# An antibody Fv against an ASCH domain-containing protein

Target, an ASCH domain-containing protein from Eubacteriales: MKEGYKLEDTIILNGKVGWVNTGDDADSIIGIQNIQKVKRFSGEEIVVSNDGFAFSKEMESRCGWLDRYASIQMLTGDTPIDMDHIDETKIVSMEGITESEYYHRYSDYTGYLWTEEEFKCGGHDLLKILEGNMGKYIHIEIELYSRC

Starting Fv, heavy chain (HC) and light chain (LC): VH: EVQLQESGPSLVKPSQTLSLTCSVTGDSVTSGSWSWIRKFPGNKLEYMGYINKDGNPNYHPSLKSRISITRDTSKNQYYLQLNSVTTEDTATYYCASPRDLVWGAGTTVTVSS VL: DIVLTQSPATLSVTPGDSVSLSCRASQSVRFFLHWYQQKSHESPRLLIKYAHKLASGIPSRFSGSGSGTDFTLSINSVETEDFGMYFCQQIYDDNPTFGGGTKLEIK

Predicted structure:
């Protein structure tokens, strides 16, 4: 692992990439559907909405995303991911400093204030990666570290 | 329940101004952005523009030189004017509620000599 | 303008078939995409809002998926009342645009 960092948590998500409702019609966040519980190394369970795990919202509010180093491994597929038979050659890995940025703009057409997000690990935008896998099954393992 | 109804002439001569009215019930024309949309022969849809909650219009760039969208809040109506029409403006014209969630029945306007 | 390309232009099916209609955008519109149905002699009817949300009063056999540039409207077990035109619309910017439409017709 990274020298000078302490592992704080491991979050394991397994489900289907999709939009997760967080409020009104335009309040959807990309996330993982068909998850009732999120497995964590700390042993704490996160109960998510029936719509699923709204990725950026849950990672920030419950998992301590900000000011971390993250190591992320993910695997996508057209069928449910078998946790017992993972093809390791198809795992996509990334790591680095966690970053988030929020942009607000008013849409005159809709009359709503839109929030657009950047949600990065080591320069990789996780929200864009999830959007590119819309409708696919996904397994994600996220290790979160803090500096010693 | 929001309802919209278009009214105006069914025939307009080339070079004249097309004027249409959208009458709204069940919501206020100040509640958001209210739209004008048209469908050409051949089923092509064109978004023409909207008037926002503050009464400021926004127009499709291709129409900006000859389109006007206005409203009358006391009558709960908004209006389309399209200047210098040609036969290419023959279409079914629709008004639509904010976010285009509810459309009027539409009115067919023919531009012909 | 953001160009929306719908395919196929015409889809001939027998009632009971399941179908998928495609809408592709020339640049990302994220999830800001609506689907409409228009039957002969009727005004357009909203089916799907914001890419995936079923509009009020719309049967559950309709569903939407996609994000960014590729979107799909799915109809599970087409009924005779479903034949007509289908349009996608992007509402990402203040200059909304429509796709050219897909005609769903009886085989």
């Amino acid at each position: 692992m990274k020298e000078g960092y302490k592992l704080e948590d491991t979050i394991i998500l397994n489900g289907k990439v999709g939009w997760v409702n967080t409020g009104d019609d335009a309040d959807s966040i990309i996330g993982i559907q068909n998850i009732q519980k999120v497995k964590r190394f700390s042993g704490e369970e996160i109960v998510v909405s029936n719509d699923g795990f709204a990725f950026s919202k849950e990672m920030e509010s419950r998992c301590g995303w900000l000011d971390r180093y993250a190591s992320i491994q993910m695997l996508t597929g057209d069928t449910p991911i078998d946790m017992d038979h993972i093809d390791e050659t198809k795992i996509v890995s990334m790591e680095g400093i966690t970053e988030s940025e929020y942009y607000h703009r008013y849409s005159d057409y809709t009359g709503y204030l839109w929030t657009e997000e950047e949600f990065k690990c080591g320069g990789h935008d996780l929200l864009k990666i999830l959007e590119g896998n819309m409708g696919k099954y996904i397994h994600i393992e996220i290790e979160l570290y803090s500096r010693c | 329940e929001v309802q919209l109804q278009e009214s105006g002439p069914s025939l307009v001569k080339p070079s004249q101004t097309l004027s249409l009215t959208c009458s709204v019930t069940g919501d206020s024309v100040t509640s958001g952005s209210w739209s004008w949309i048209r469908k050409f022969p051949g089923n092509k849809l064109e978004y023409m523009g909207y008037i926002n909650k503050d009464g400021n219009p926004n127009y499709h760039p291709s129409l900006k030189s000859r389109i006007s969208i206005t409203r009358d809040t006391s009558k709960n109506q908004y209006y389309l004017q399209l200047n210098s029409v040609t036969t290419e403006d023959t279409a079914t014209y629709y008004c639509a509620s904010p976010r285009d969630l509810v459309w009027g029945a539409g009115t067919t306007v023919t531009v012909s000599s | 303008d953001i160009v929306l390309t719908q395919s196929p232009a015409t889809l001939s099916v027998t009632p009971g078939d399941s179908v998928s209609l495609s809408c592709r955008a020339s640049q990302s519109v994220r999830f800001f995409l609506h689907w409409y149905q228009q039957k002969s002699h009727e005004s357009p009817r909203l089916l799907i809002k914001y890419a995936h949300k079923l509009a009020s009063g719309i049967p559950s056999r309709f569903s939407g998926s996609g994000s960014g540039t590729d979107f799909t409207l799915s109809i599970n077990s087409v009924e005779t009342e479903d034949f007509g035109m289908y349009f996608c619309q992007q509402i990402y910017d203040d200059n909304p645009t429509f796709g050219g439409g897909t005609k769903l017709e009886i085989k």

Residues are numbered sequentially along each chain, and those without an HC or LC label belong to the target. All structures and binding outcomes here are predictions, with no experiment behind them.

The site included the loop D108–T110, the strand residues Y112, W114 and E116, and a patch combining W19 with the acidic loop around D25. Initially the HC addressed the first loop, while the LC spread across the site.

## 1. HC positions 50 and 99

The first candidate swapped Y to F at HC position 50 and R to K at HC position 99. HC Y50 had hydrogen-bonded to D108 and rested against D108 and Y109. HC R99 had touched Y112 and bonded to the T110 backbone.

The predicted grip tightened, making this the current lead. HC F50 kept the packing without the hydrogen bond, while HC K99 bonded to Y112 and formed a salt bridge with D25. That charge pairing may have helped, though the swaps were not tested separately.

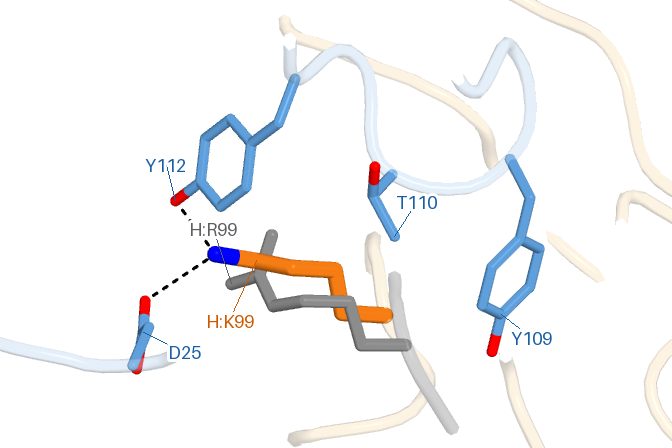
HC R to K at position 99 near D25, Y109, T110 and Y112, with the old side chain gray, the new one orange and target residues blue. Each close-up shows one of several predicted models, with close polar atoms joined by dashes; the text counts only contacts that most of the models share.

## 2. LC positions 31 and 52

Next came F to N at LC position 31 and H to Y at LC position 52. Both old residues had lain against W19; LC F31 also touched A26, and LC H52 hydrogen-bonded to S28.

The modeled complex was stabilized, and both swaps entered the current lead. The W19 and S28 contacts persisted, and LC K53 gained a bond to N21, although HC K99 lost its salt bridge. The pair perhaps seated the LC better around W19.

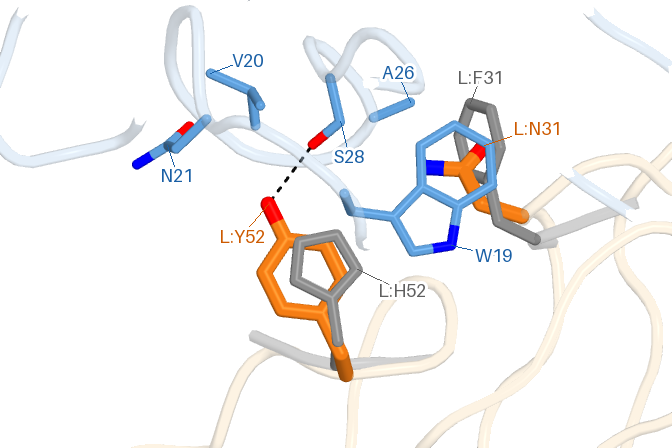
LC F to N at position 31 and H to Y at position 52, with W19, N21, A26 and S28.

## 3. LC position 91

This candidate swapped I to R at LC position 91, where the isoleucine had packed against Y109.

The predicted interface was far worse than the current lead's, and the swap was dropped. No reliable bound structure emerged. A long, charged side chain probably fitted poorly in the close surroundings of the Y109 ring.

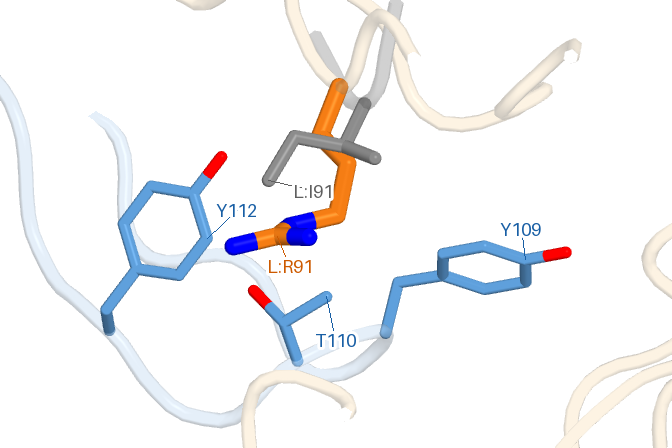
LC I to R at position 91, with Y109, T110 and Y112.

## 4. LC positions 91 and 96

Here I to K at LC position 91 accompanied P to G at LC position 96. Both original residues had touched Y109.

The candidate was predicted to fall far short of the current lead and was discarded. Its placement on the target was again uncertain. Lysine may have repeated arginine's problem, while glycine removed a nonpolar ring and could have loosened the loop.

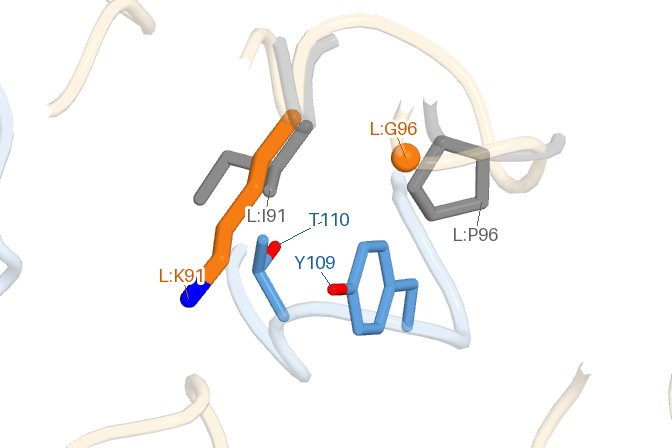
LC I to K at position 91 and P to G at position 96, with Y109 and T110.

## 5. LC positions 53 and 92

The swaps were K to H at LC position 53 and Y to W at LC position 92. LC K53 had hydrogen-bonded to N21 and the D25 backbone. LC Y92 had bonded to R105 and packed against R105 and W114.

So edited, the Fv was expected to bind less strongly, and the current lead stood. LC H53 kept D25 but lost N21; LC W92 kept the packing and bonded to R105 through its backbone. Shorter, mostly neutral histidine may suit this acidic loop less well, though tryptophan could share the cost.

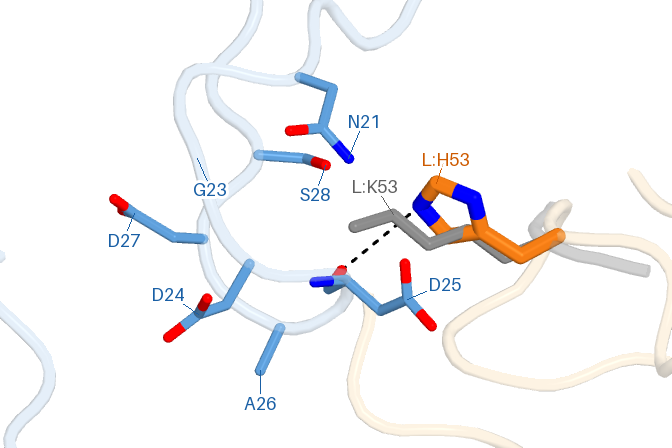
LC K to H at position 53, with N21 and the stretch G23–S28.

## 6. HC position 34

A single swap changed W to R at HC position 34, which had made no lasting contact with the target.

The computed grip tightened, giving a new current lead. HC R34 made no lasting contact either, but HC S35 and HC P98 now met Y109, and the LC G68 backbone bonded to E131. LC Y92 left R105, and LC D94 lost a bond to S107. The benefit appeared indirect, possibly through repositioned loops.

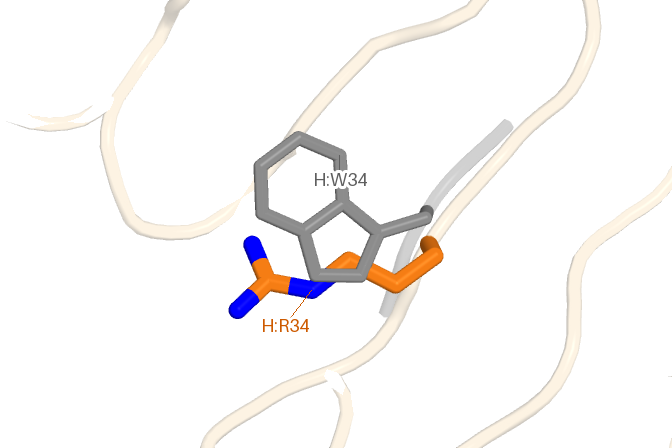
HC W to R at position 34, with no target residue near enough to be drawn.

## 7. HC position 33 and LC position 92

This candidate combined S to R at HC position 33 with Y to F at LC position 92. HC S33 had bonded to the D108 backbone and touched Y109. LC Y92 by now lay against W114 and hydrogen-bonded to E116.

In the model the complex was destabilized, so neither swap was kept. HC R33 added a salt bridge with D108 and a bond to Y106, but HC N52 lost D108 and HC S35 lost its Y109 packing. LC F92, lacking a hydroxyl, lost E116. The new bonds apparently did not repay those losses.

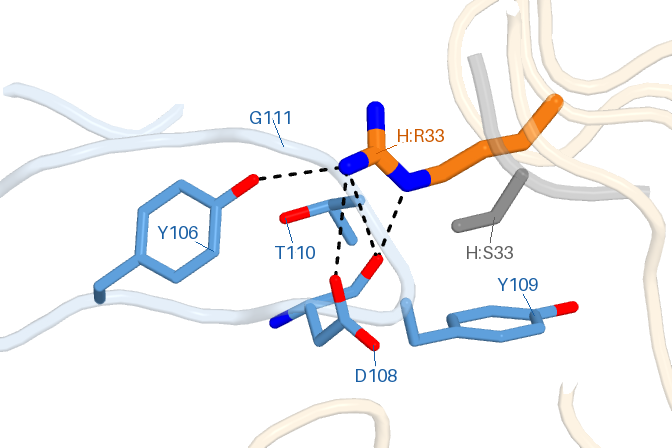
HC S to R at position 33, with Y106, D108, Y109 and T110.

## 8. LC positions 91 and 93

The swaps were I to V at LC position 91 and D to G at LC position 93. LC I91 had packed against Y109 and T110, whereas LC D93 only grazed Y109.

The predicted interface improved, and this became the current lead. LC V91 preserved both contacts, and the LC G93 backbone bonded to S107. Valine stayed compact and nonpolar, unlike arginine or lysine, while glycine may have let the loop approach more closely. Their individual shares remained unknown.

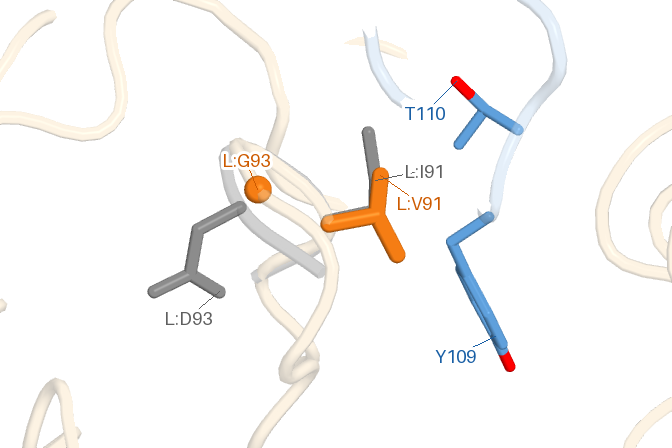
LC I to V at position 91 and D to G at position 93, with Y109 and T110.

## 9. HC position 50 and LC position 92

Here F to L at HC position 50 joined Y to M at LC position 92. HC F50 had covered D108 and Y109; LC Y92 had engaged W114 and E116.

This Fv underperformed the current lead in the prediction and was set aside. HC L50 reached only Y109, LC M92 merely brushed its partners, and HC N52 lost D108. Aliphatic chains probably covered these surfaces less well than flat rings.

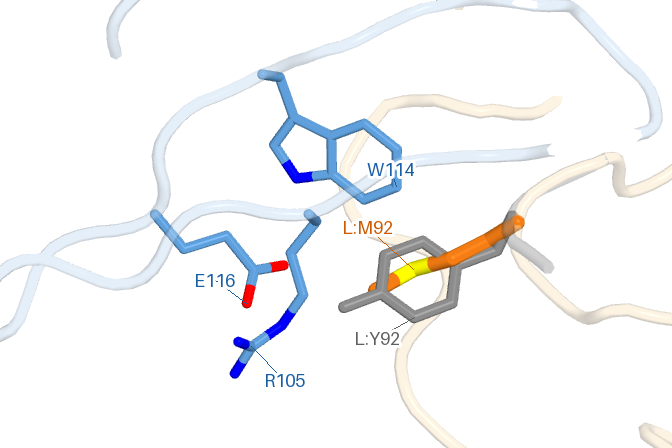
LC Y to M at position 92, with R105, W114 and E116.

## 10. HC position 33 and LC position 51

The swaps were S to T at HC position 33 and A to V at LC position 51. The serine had contacted Y109 and the D108 backbone, and the alanine had skimmed W19.

With these swaps, binding was expected to be about as strong, and the current lead was retained. The contacts were unchanged. Threonine preserved a small hydroxyl-bearing side chain, and valine's added bulk seemingly found little to touch.

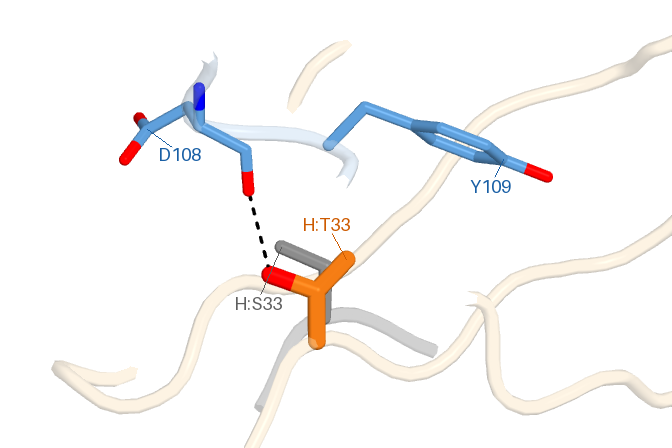
HC S to T at position 33, with D108 and Y109.

## 11. HC position 50

This candidate restored the starting residue, F to Y at HC position 50, where phenylalanine had rested against D108 and Y109.

The predicted grip neither tightened nor loosened appreciably, so phenylalanine stayed. The hydrogen bond to D108 returned, while LC D94 lost one to the Y109 backbone. The ring seemed to matter more than its hydroxyl.

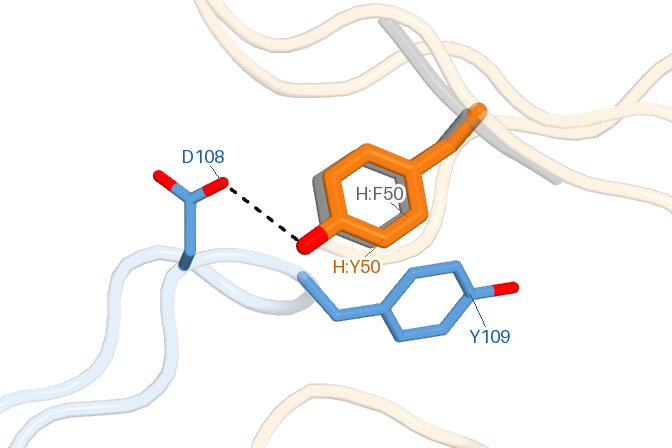
HC F to Y at position 50, with D108 and Y109.

## 12. LC positions 32 and 52

The swaps were F to P at LC position 32 and Y to H at LC position 52. LC F32 had contacted A26, Y112 and W114. LC Y52 had lain against W19 and bonded to S28.

The modeled complex was greatly destabilized, leaving the current lead in place. No dependable binding geometry was found. Histidine had been accommodated in the starting Fv, so proline, which removes the aromatic ring and constrains the backbone, was the likelier cause.

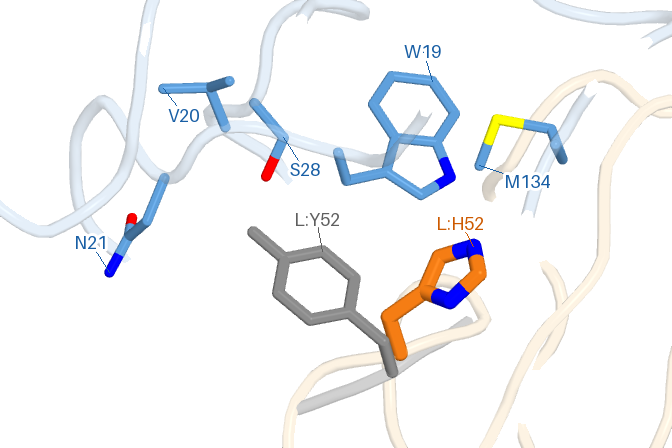
LC Y to H at position 52, overlaid on the earlier design's pose, with W19, N21, S28 and M134.

## 13. HC position 50 and LC position 52

Next, F to M at HC position 50 was paired with Y to F at LC position 52. The old residues had packed against D108 and Y109, and against W19 and S28, respectively.

The predicted interface was poorer than the current lead's, and neither swap advanced. Both replacements kept that packing, but LC F52 lacked the S28 hydrogen bond that histidine and tyrosine had made. LC G93 also lost S107, and LC D94 lost D108. Either the missing hydroxyl or the missing HC ring could have contributed.

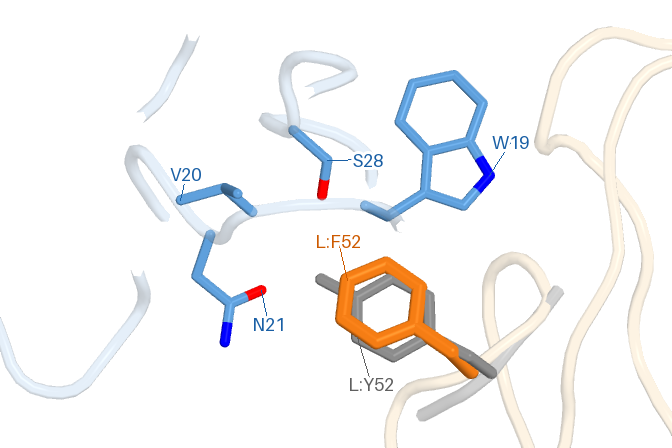
LC Y to F at position 52, with W19, N21 and S28.

## 14. HC position 98 and LC position 32

This candidate swapped P to T at HC position 98 and F to I at LC position 32. HC P98 had touched Y109, and LC F32 had spanned A26, Y112 and W114.

It was predicted to underperform the current lead by a wide margin and was dropped. HC T98 added a bond to the Y109 backbone, but HC S35 lost Y109. LC I32 reached only W114, and LC N31 lost its bond to A26. Together with candidate 12, this suggested a need for the LC F32 ring, though neither candidate isolated it.

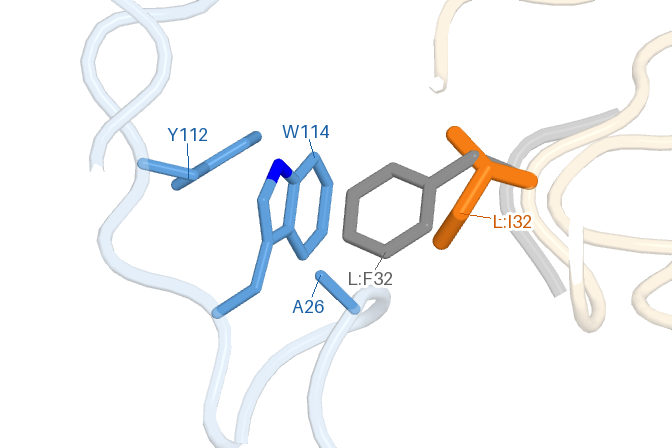
LC F to I at position 32, with A26, Y112 and W114.

## What the target favored

Candidate 8 was the best overall, with a confidently modeled interface and predicted binding far better than the start. It carried HC R34, F50 and K99, and LC N31, Y52, V91 and G93.

Final sequences: VH: EVQLQESGPSLVKPSQTLSLTCSVTGDSVTSGSRSWIRKFPGNKLEYMGFINKDGNPNYHPSLKSRISITRDTSKNQYYLQLNSVTTEDTATYYCASPKDLVWGAGTTVTVSS VL: DIVLTQSPATLSVTPGDSVSLSCRASQSVRNFLHWYQQKSHESPRLLIKYAYKLASGIPSRFSGSGSGTDFTLSINSVETEDFGMYFCQQVYGDNPTFGGGTKLEIK

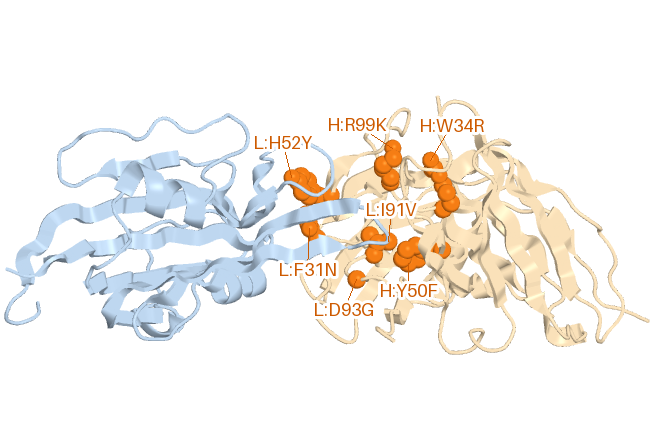
The final complex, with the target pale blue, the binder pale orange and side chains that differ from the start as orange spheres.

The predictions favored enclosing Y109 with an aromatic ring at HC 50, a compact nonpolar residue at LC 91, and the prolines at HC 98 and LC 96. Beside D108 they favored serine or threonine at HC 33, leaving HC N52 its hydrogen bond. Glycine at LC 93 allowed a backbone bond to S107, and arginine at HC 34 helped without steady contact.

Elsewhere, the preferred designs kept LC F32 against A26, Y112 and W114, LC K53 at the acidic loop, and tyrosines at LC 52 and LC 92, pairing ring contact with hydrogen bonds to S28 and E116. Most of these preferences were inferred from paired swaps. The models argued against long, positively charged side chains at LC 91, against giving up these aromatic rings, and against adding bonds at the expense of neighboring contacts.